The target was a Uvr/rep helicase from Glomeromycetes, possibly a single domain of it: MSSDLEVLITELEAKITDEKARFEVLITKLDQDRAEIEARILKIEQDQDRAEIEARILKLEQDQAEREAKKNRKFQTRCIQIAKEILNEEPIIEYRPPFLNGLELDAFFQKYRIALEVQGAQHRLHSTSWYKDVKKLEDIVNRDRKKRCICQDNGISLLEVWYDEKPEIVIPERIRKIKEFICLASKSFNQ

The starting binder was a nanobody, numbered sequentially along its chain: QVQLVESGGGSVQAGGSLRLSCVASGDTFSIFALGWFRQAPGKEREGVAALVRAFDITYYADSVKGRFTVSLDNAKNTVYLQMNSLKPEDTALYYCAAITGFNGNFFGRSAFRYWGQGTQVTVSA

In silico complex, binder last:
């Protein structure tokens, strides 16, 4: 037993020594790569136009984000307007009652107990950057699931409309399907 | 947790009218549907009328169609059963019942999870 333990300790020490040597080679290579990169950066930094180009790219990215946000707000407004016309009811906009535990519904039609949710690309996006997006994706999925469960528990029909759908087509169809489902289920009243 | 209290029962002659009331309290927002059931002595409990809050959908047993009307006052959380042209066969203990939530399955009486104590309706010839 003691001899077996000494053999195991020696084997582990050899593995540690090998791993340390491997890391030292990697560190040396990284230092060499860093020095080369720093030399390239110095050469580029002497070019004043680089900073101006980067500032212009940032501005263009900000403008694109602003246009997408405006497009998303316009889409949501259109969805709400279509549902208002079909249901002939003014909804509660950005409805945040206590039973939602801090969550919000884009619009709520109280008489019909229909909640409207407009889902943007961020609810379906799959990021190529695993580390940066995992927690964000988990938060979105958990919020969507919790919202569906709470609506179900409170007798609320959740009407989801996606950014890539035609609201003039899907909203009337989904309202009709909600009514048909309720009618069919209600026919089992005496069964 | 929903509580249901019926009222408005009593005795009436055949051909008469009676209006039952059922006041809901507690977690009334979660109520999806309200219904009226009845049980005559020696018979099984049967559905009489139901109202689904969404779309104001109503259902009636064939034996009461055209004579009974179910309605809801959302402000008072009260469902009514207006019973006209009453017959001796309508004599029963009338119950108010509720379905909460929206999980999609309405399978008979078992879907109604909350029940009142009942109010007696007696129709004499």
């Amino acid at each position: 037993m003691s001899s077996d333990l000494e053999v195991l300790i020696t084997e582990l020490e050899a593995k540690i020594t090998d791993e340390k040597a491997r890391f030292e080679v990697l560190i040396t290579k990284l230092d060499q790569d860093r020095a080369e990169i720093e030399a390239r950066i110095l050469k580029i930094e002497q070019d004043q136009d680089r900073a101006e180009i980067e500032a212009r790219i940032l501005k263009l990215e900000q403008d694109q984000a602003e246009r997408e946000a405006k497009k998303n707000r316009k889409f949501q407004t259109r969805c709400i307007q279509i549902a208002k016309e079909i249901l002939n009811e003014e909804p509660i906009i950005e409805y945040r009652p206590p039973f939602l535990n801090g969550l919000e519904l884009d619009a709520f039609f109280q008489k019909y107990r229909i909640a409207l949710e407009v889902q943007g690309a961020q609810h379906r996006l799959h990021s190529t950057s695993w580390y940066k997006d995992v927690k964000k994706l988990e938060d979105i999925v958990n919020r969507d699931r919790k919202k569906r469960c709470i609506c179900q528990d409170n007798g609320i029909s959740l009407l989801e409309v996606w950014y890539d759908e035609k609201p003039e087509i899907v909203i009337p169809e989904r309202i009709r399907k909600i009514k048909e489902f309720i009618c069919l289920a209600s026919k089992s009243f005496n069964q | 947790q929903v509580q249901l209290v019926e009222s408005g029962g009593g005795s009436v002659q055949a051909g008469g009218s009676l209006r039952l009331s059922c006041v809901a309290s507690g977690d009334t927002f979660s109520i999806f549907a309200l219904g009226w059931f009845r049980q005559a002595p020696g018979k099984e409990r049967e559905g009489v009328a139901a109202l689904v809050r969404a779309f104001d959908i109503t259902y009636y047993a064939d034996s009461v169609k055209g004579r009974f009307t179910v309605s809801l006052d959302n402000a008072k959380n009260t469902v009514y059963l207006q019973m006209n042209s009453l017959k001796p066969e309508d004599t029963a203990l009338y119950y108010c019942a509720a379905i909460t939530g929206f999980n999609g399955n309405f399978f008979g009486r078992s879907a109604f999870r909350y029940w009142g104590q009942g109010t007696q309706v007696t129709v004499s010839a």

All structures and binding outcomes here came from computed predictions, and none was measured.

## Round 1: positions 106 and 108

Applied to the starting design, the first template, F to V at position 106 with G to N at position 108 was predicted to be binding-neutral. In the binder's CDR3, F106 had rested against target A185, which the smaller valine only grazed. N108 brushed target S188 and F189, where glycine had brushed S188 and Q191. Neither change was kept.

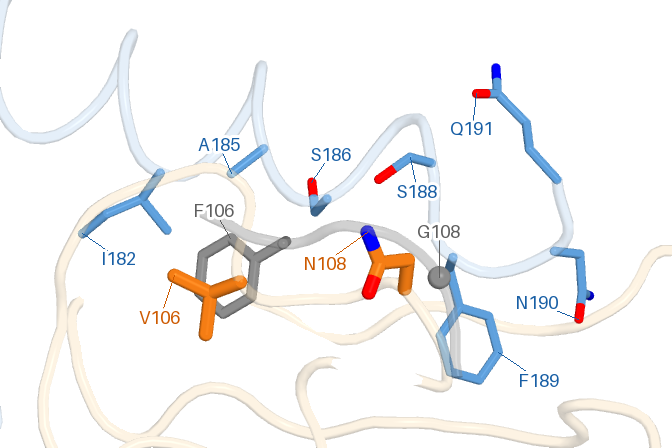
F to V at position 106 and G to N at position 108 near target A185, S188 and F189, with old side chains gray, new ones orange and target residues blue. Throughout, dashed lines are the polar contacts of just the one model drawn; the text goes by what most predictions agree on, which may be fewer bonds.

## Round 2: position 108

With G to R at position 108, predicted binding held steady. Like glycine, arginine barely reached target S188 and Q191. Elsewhere, binder A54 met target Y112 and binder D56 formed a salt bridge with target K111, without net benefit. The template stayed.

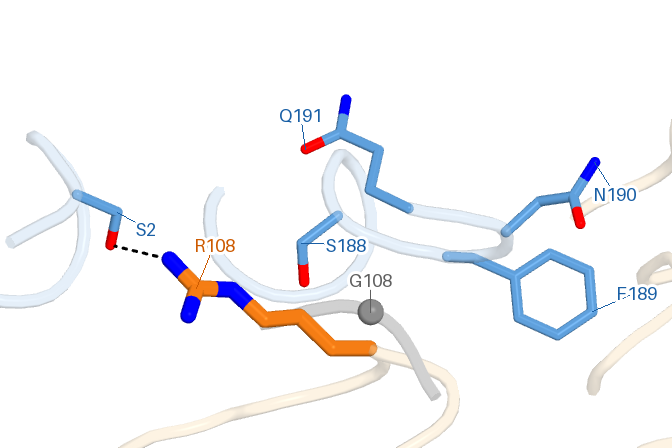
G to R at position 108, beside target S188 and Q191.

## Round 3: positions 53 and 55

Against the template, R to Y at position 53 with F to D at position 55 was predicted to make a far poorer binder. The variant had no reliable pose. In CDR2, R53 had lain against the like-charged target R113, while F55 had nestled among target Y112, I114, I175, I178, K179 and I182. Burying a carboxylate in that largely hydrophobic pocket was probably costly, although the pairing left each change's share unknown.

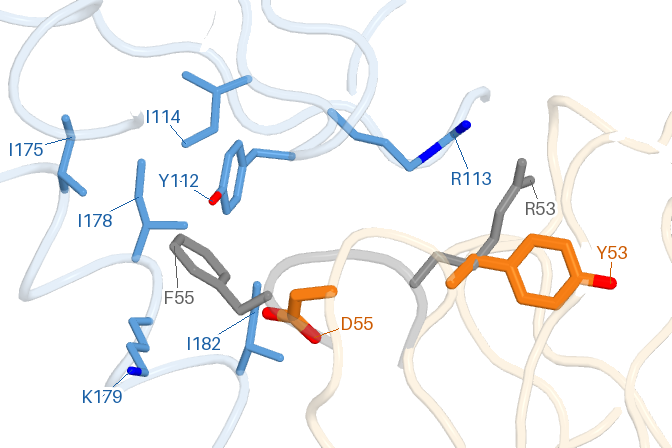
R to Y at position 53 and F to D at position 55, overlaid on the template's pose near target Y112, R113 and I182.

## Round 4: position 31

With I to R at position 31, predicted recognition of the target was far poorer than in the template. I31, in CDR1, had only skimmed target R113, and the variant could not be placed with confidence. So light a contact hardly explained the loss, though another positive charge near R113 may have been repelled.

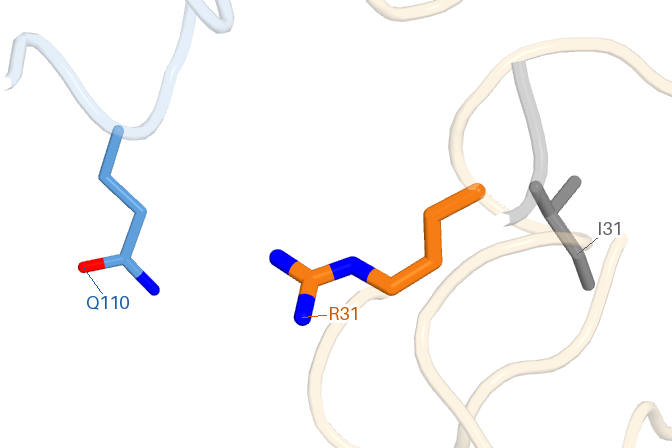
I to R at position 31, overlaid on the template's pose near target Q110.

## Round 5: position 104

Under G to P at position 104, interaction with the target was expected to be essentially unaffected. The CDR3 glycine had no stable partner, whereas proline leaned on target F181. However, binder V52 lost its packing on target I182, as did binder F106 on target A185, perhaps cancelling the gain. The template stayed.

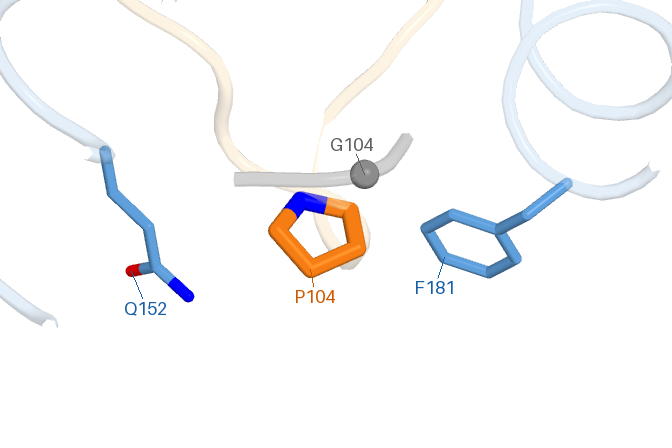
G to P at position 104, with target Q152 and F181.

## Round 6: position 55

With F to L at position 55, the modelled interaction was weakened, and no dependable pose emerged. Leucine preserved the hydrophobic character of F55 but lacked its broad, flat ring. Hydrophobicity alone therefore seemed insufficient for the pocket between target Y112 and I182.

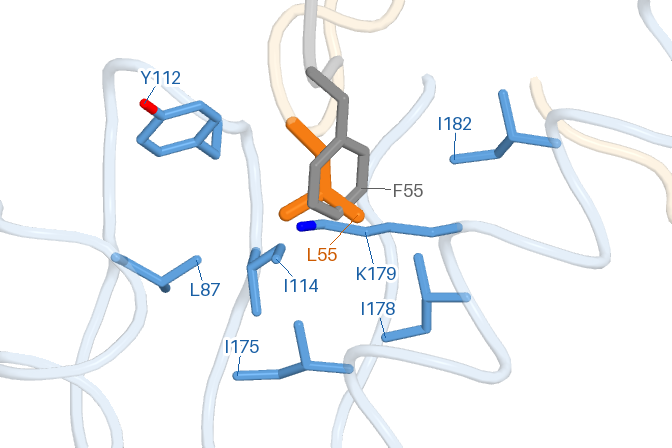
F to L at position 55, among target L87, Y112, I114 and I182.

## Round 7: position 55

Applied to the template, F to R at position 55 was predicted to disfavor binding strongly. The variant's placement was uncertain. Arginine would have brought a charge among the target isoleucines that had surrounded the ring, and close to the positive K179, a likely mismatch on both grounds.

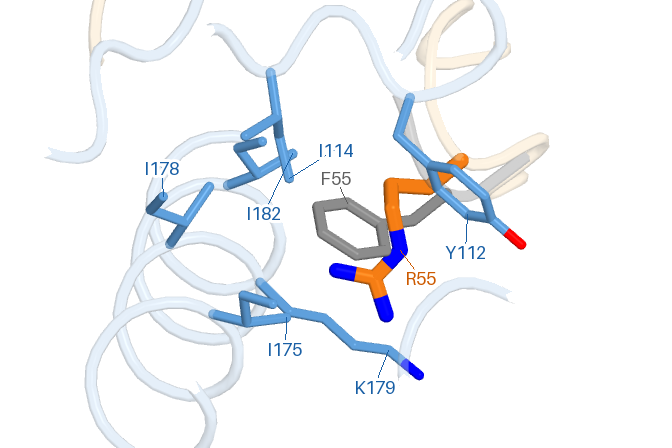
F to R at position 55, overlaid on the template's pose among target Y112, I178 and K179.

## Round 8: position 55

With F to I at position 55, predicted binding weakened sharply, again without a trustworthy pose. Isoleucine is nonpolar but branches close to the backbone, so it probably could not reach across the pocket as phenylalanine had.

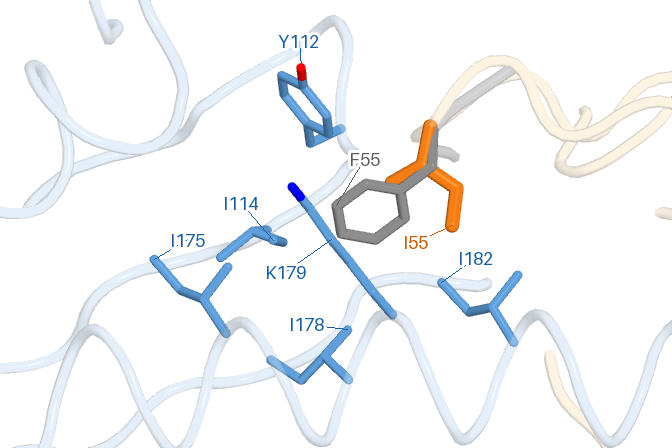
F to I at position 55, among target Y112, I114 and I182.

## Round 9: position 103

Against the template, N to D at position 103 was predicted to leave binding about unchanged. Both of these similarly shaped side chains made only glancing contact with target Q152, suggesting that this CDR3 position was peripheral enough to accept a negative charge. The change was not kept.

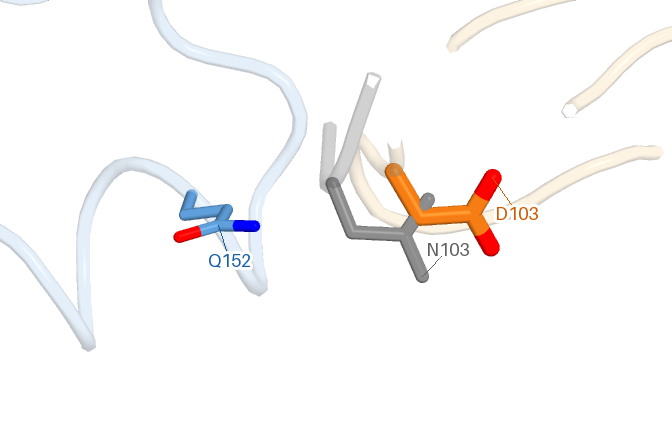
N to D at position 103, beside target Q152.

## Round 10: positions 59 and 107

With Y to G at position 59 and F to W at position 107, computed recognition fell far below the template's. No credible pose remained. Y59 in CDR2 had lain on target S186 and K187, and F107 in CDR3 had shared a backbone hydrogen bond with target S188. Removing one ring may have left a gap, or enlarging the other may have caused crowding; the round could not separate these.

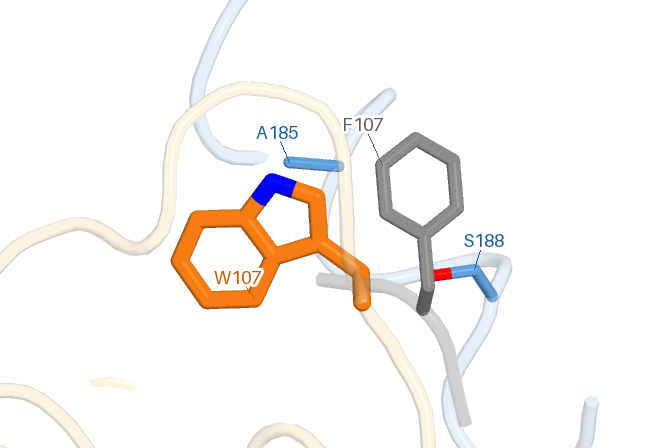
F to W at position 107, overlaid on the template's pose near target A185 and S188.

## Round 11: position 55

Under F to K at position 55, interaction with the target was expected to be heavily disfavored. The pose was again unresolved. As with arginine, a flexible, positive side chain apparently could not replace a ring enclosed by target Y112, the nearby isoleucines and K179.

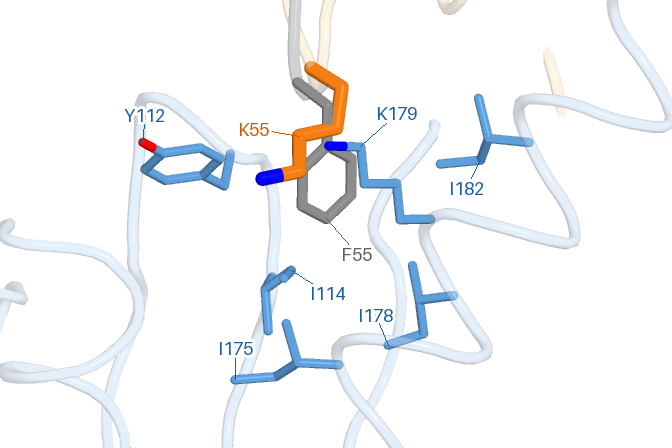
F to K at position 55, overlaid on the template's pose among target Y112, K179 and I182.

## Round 12: positions 32 and 108

With F to L at position 32 and G to K at position 108, the modelled interaction was greatly strengthened. This variant became the template.

In CDR1, F32 had pressed on target G155 and I182, whereas L32 just touched G155. K108 remained in light contact with target S188 and Q191, and neighbouring binder R109 gained a backbone-to-backbone hydrogen bond with Q191. Binder R53 stopped packing on target R113, and binder F55 on target I175. These contacts did not readily explain so large a gain. The smaller leucine may have let the loops settle better, but neither change was tested alone.

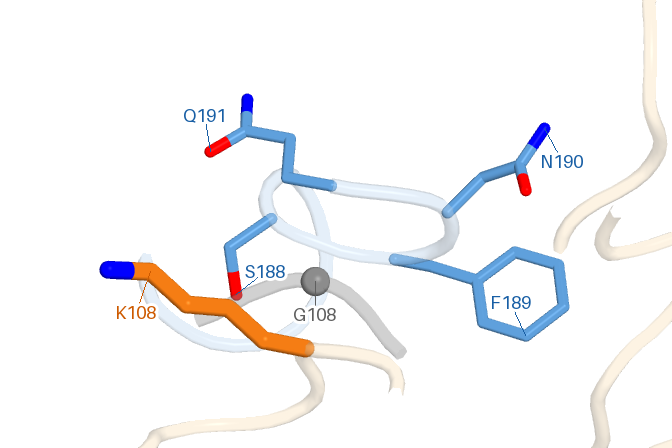
G to K at position 108, beside target S188, N190 and Q191.

## Round 13: position 57

Applied to the new template, I to P at position 57 was predicted to favor binding. Proline retained isoleucine's packing on target I182 and C183. Meanwhile, binder A54 settled against target R113, and binder F102 gained a further hydrogen bond through its backbone to target Q152. Because proline restricts the backbone, it may have held CDR2 in a suitable shape. P57 joined L32 and K108 in the template.

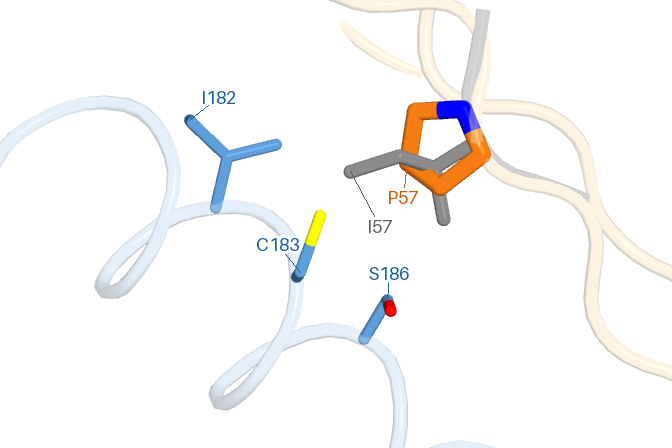
I to P at position 57, with target I182, C183 and S186.

## Round 14: positions 55 and 112

With F to L at position 55 and F to Y at position 112, predicted binding weakened greatly. L55 still reached target Y112, K179 and I182 but lost I114 and I178. In CDR3, the binder's new Y112 only grazed target F189, on which phenylalanine had packed. Binder P57 also lost target C183, although binder Y59 gained target S186. The poorly filled pocket echoed round 6, and the added hydroxyl may have contributed. The template stayed.

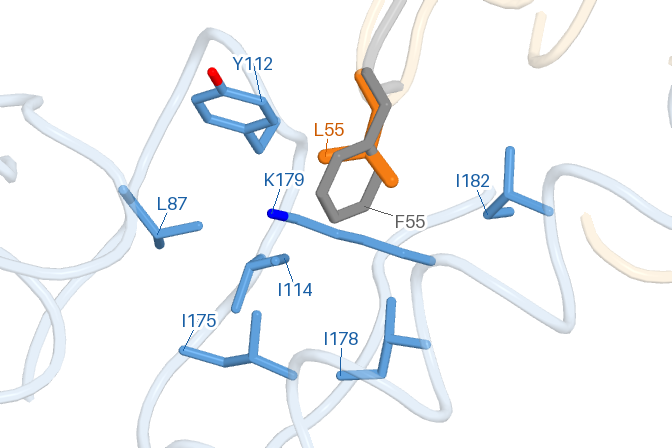
F to L at position 55, among target Y112, I114, I178 and I182.

## Round 15: positions 100 and 107

Against the template, T to F at position 100 with F to Y at position 107 was predicted to make a poorer binder. Despite its size, F100 in CDR3 brushed target D153 as lightly as threonine had. Y107 kept target A185 but exchanged S186 for F181 and S188. Binder F29 and S30 both stopped packing on target N154, though S30 gained a hydrogen bond to it. That disturbance of CDR1 may have mattered, but it could not be assigned to either change.

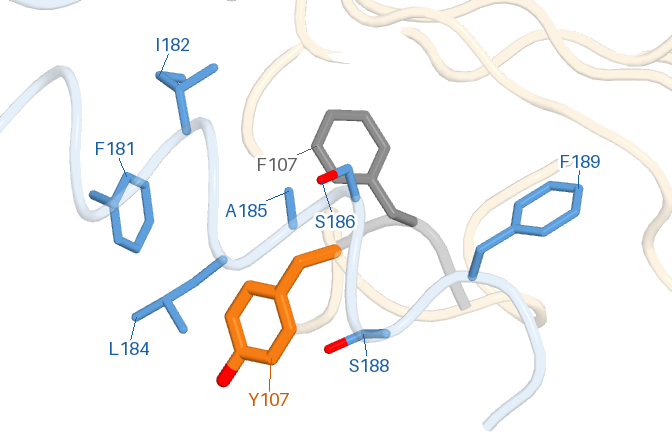
F to Y at position 107, with target F181, A185, S186 and S188.

## Round 16: position 54

With A to F at position 54, predicted recognition was far poorer than in the template. The small CDR2 alanine had fitted against target R113, and the variant had no convincing pose. There was probably too little room for a ring.

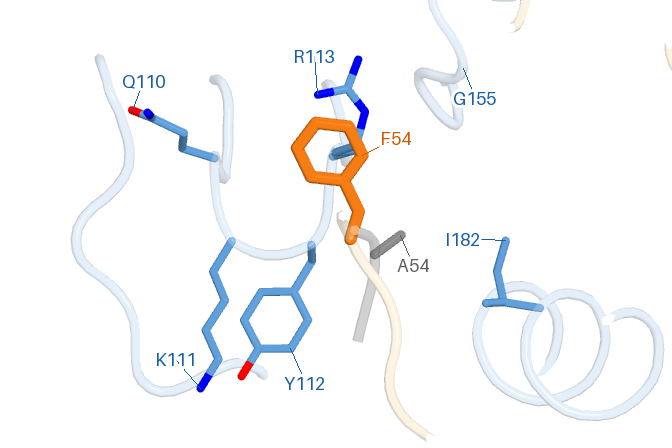
A to F at position 54, overlaid on the template's pose near target K111, Y112 and R113.

## What the predictions favored

The best design was the template from round 13, carrying L32, P57 and K108: QVQLVESGGGSVQAGGSLRLSCVASGDTFSILALGWFRQAPGKEREGVAALVRAFDPTYYADSVKGRFTVSLDNAKNTVYLQMNSLKPEDTALYYCAAITGFNGNFFKRSAFRYWGQGTQVTVSA

It was predicted to bind far better than the starting design, with moderate confidence in the modelled interface.

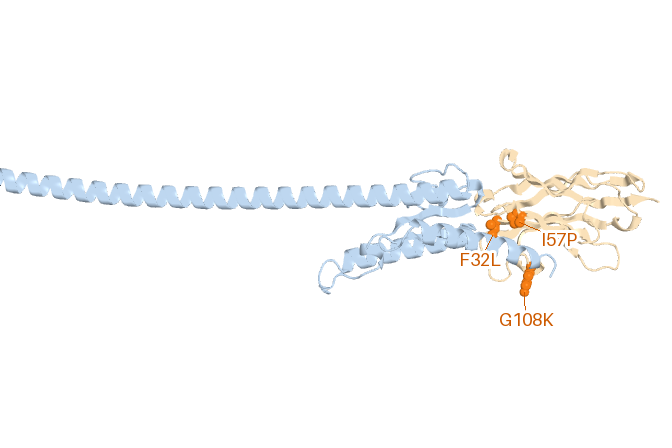
The final complex, with the target pale blue, the binder pale orange and side chains differing from the start as orange spheres.

The predictions favored a binder that presented aromatic rings to the target's hydrophobic patches. The clearest case was binder F55, in the pocket of target Y112, I114, I178, K179 and I182. Every replacement tried there, aliphatic or charged, fared worse. Nearby, the predictions preferred small alanine over phenylalanine at position 54, and proline over isoleucine at position 57.

Other binder rings carried much of the remaining interface, though none was changed alone. F29 lay on target F99, F108, N154 and I156, and F102 spanned target Q152, G155, I156, F181 and I182. F106 and F107 covered target A185, while F37, Y59 and F112 gathered around target F189. Hydrogen bonds to target R113, Q152 and N190 supplemented this packing.

Leucine at binder position 32 and lysine at 108 were favored as a pair, while positions 103, 104, 106 and 108 tolerated the substitutions tried. The predictions argued against losing the ring at 55, adding bulk at 54 or placing arginine at 31. They also disfavored the paired changes at 59 and 107 and at 100 and 107.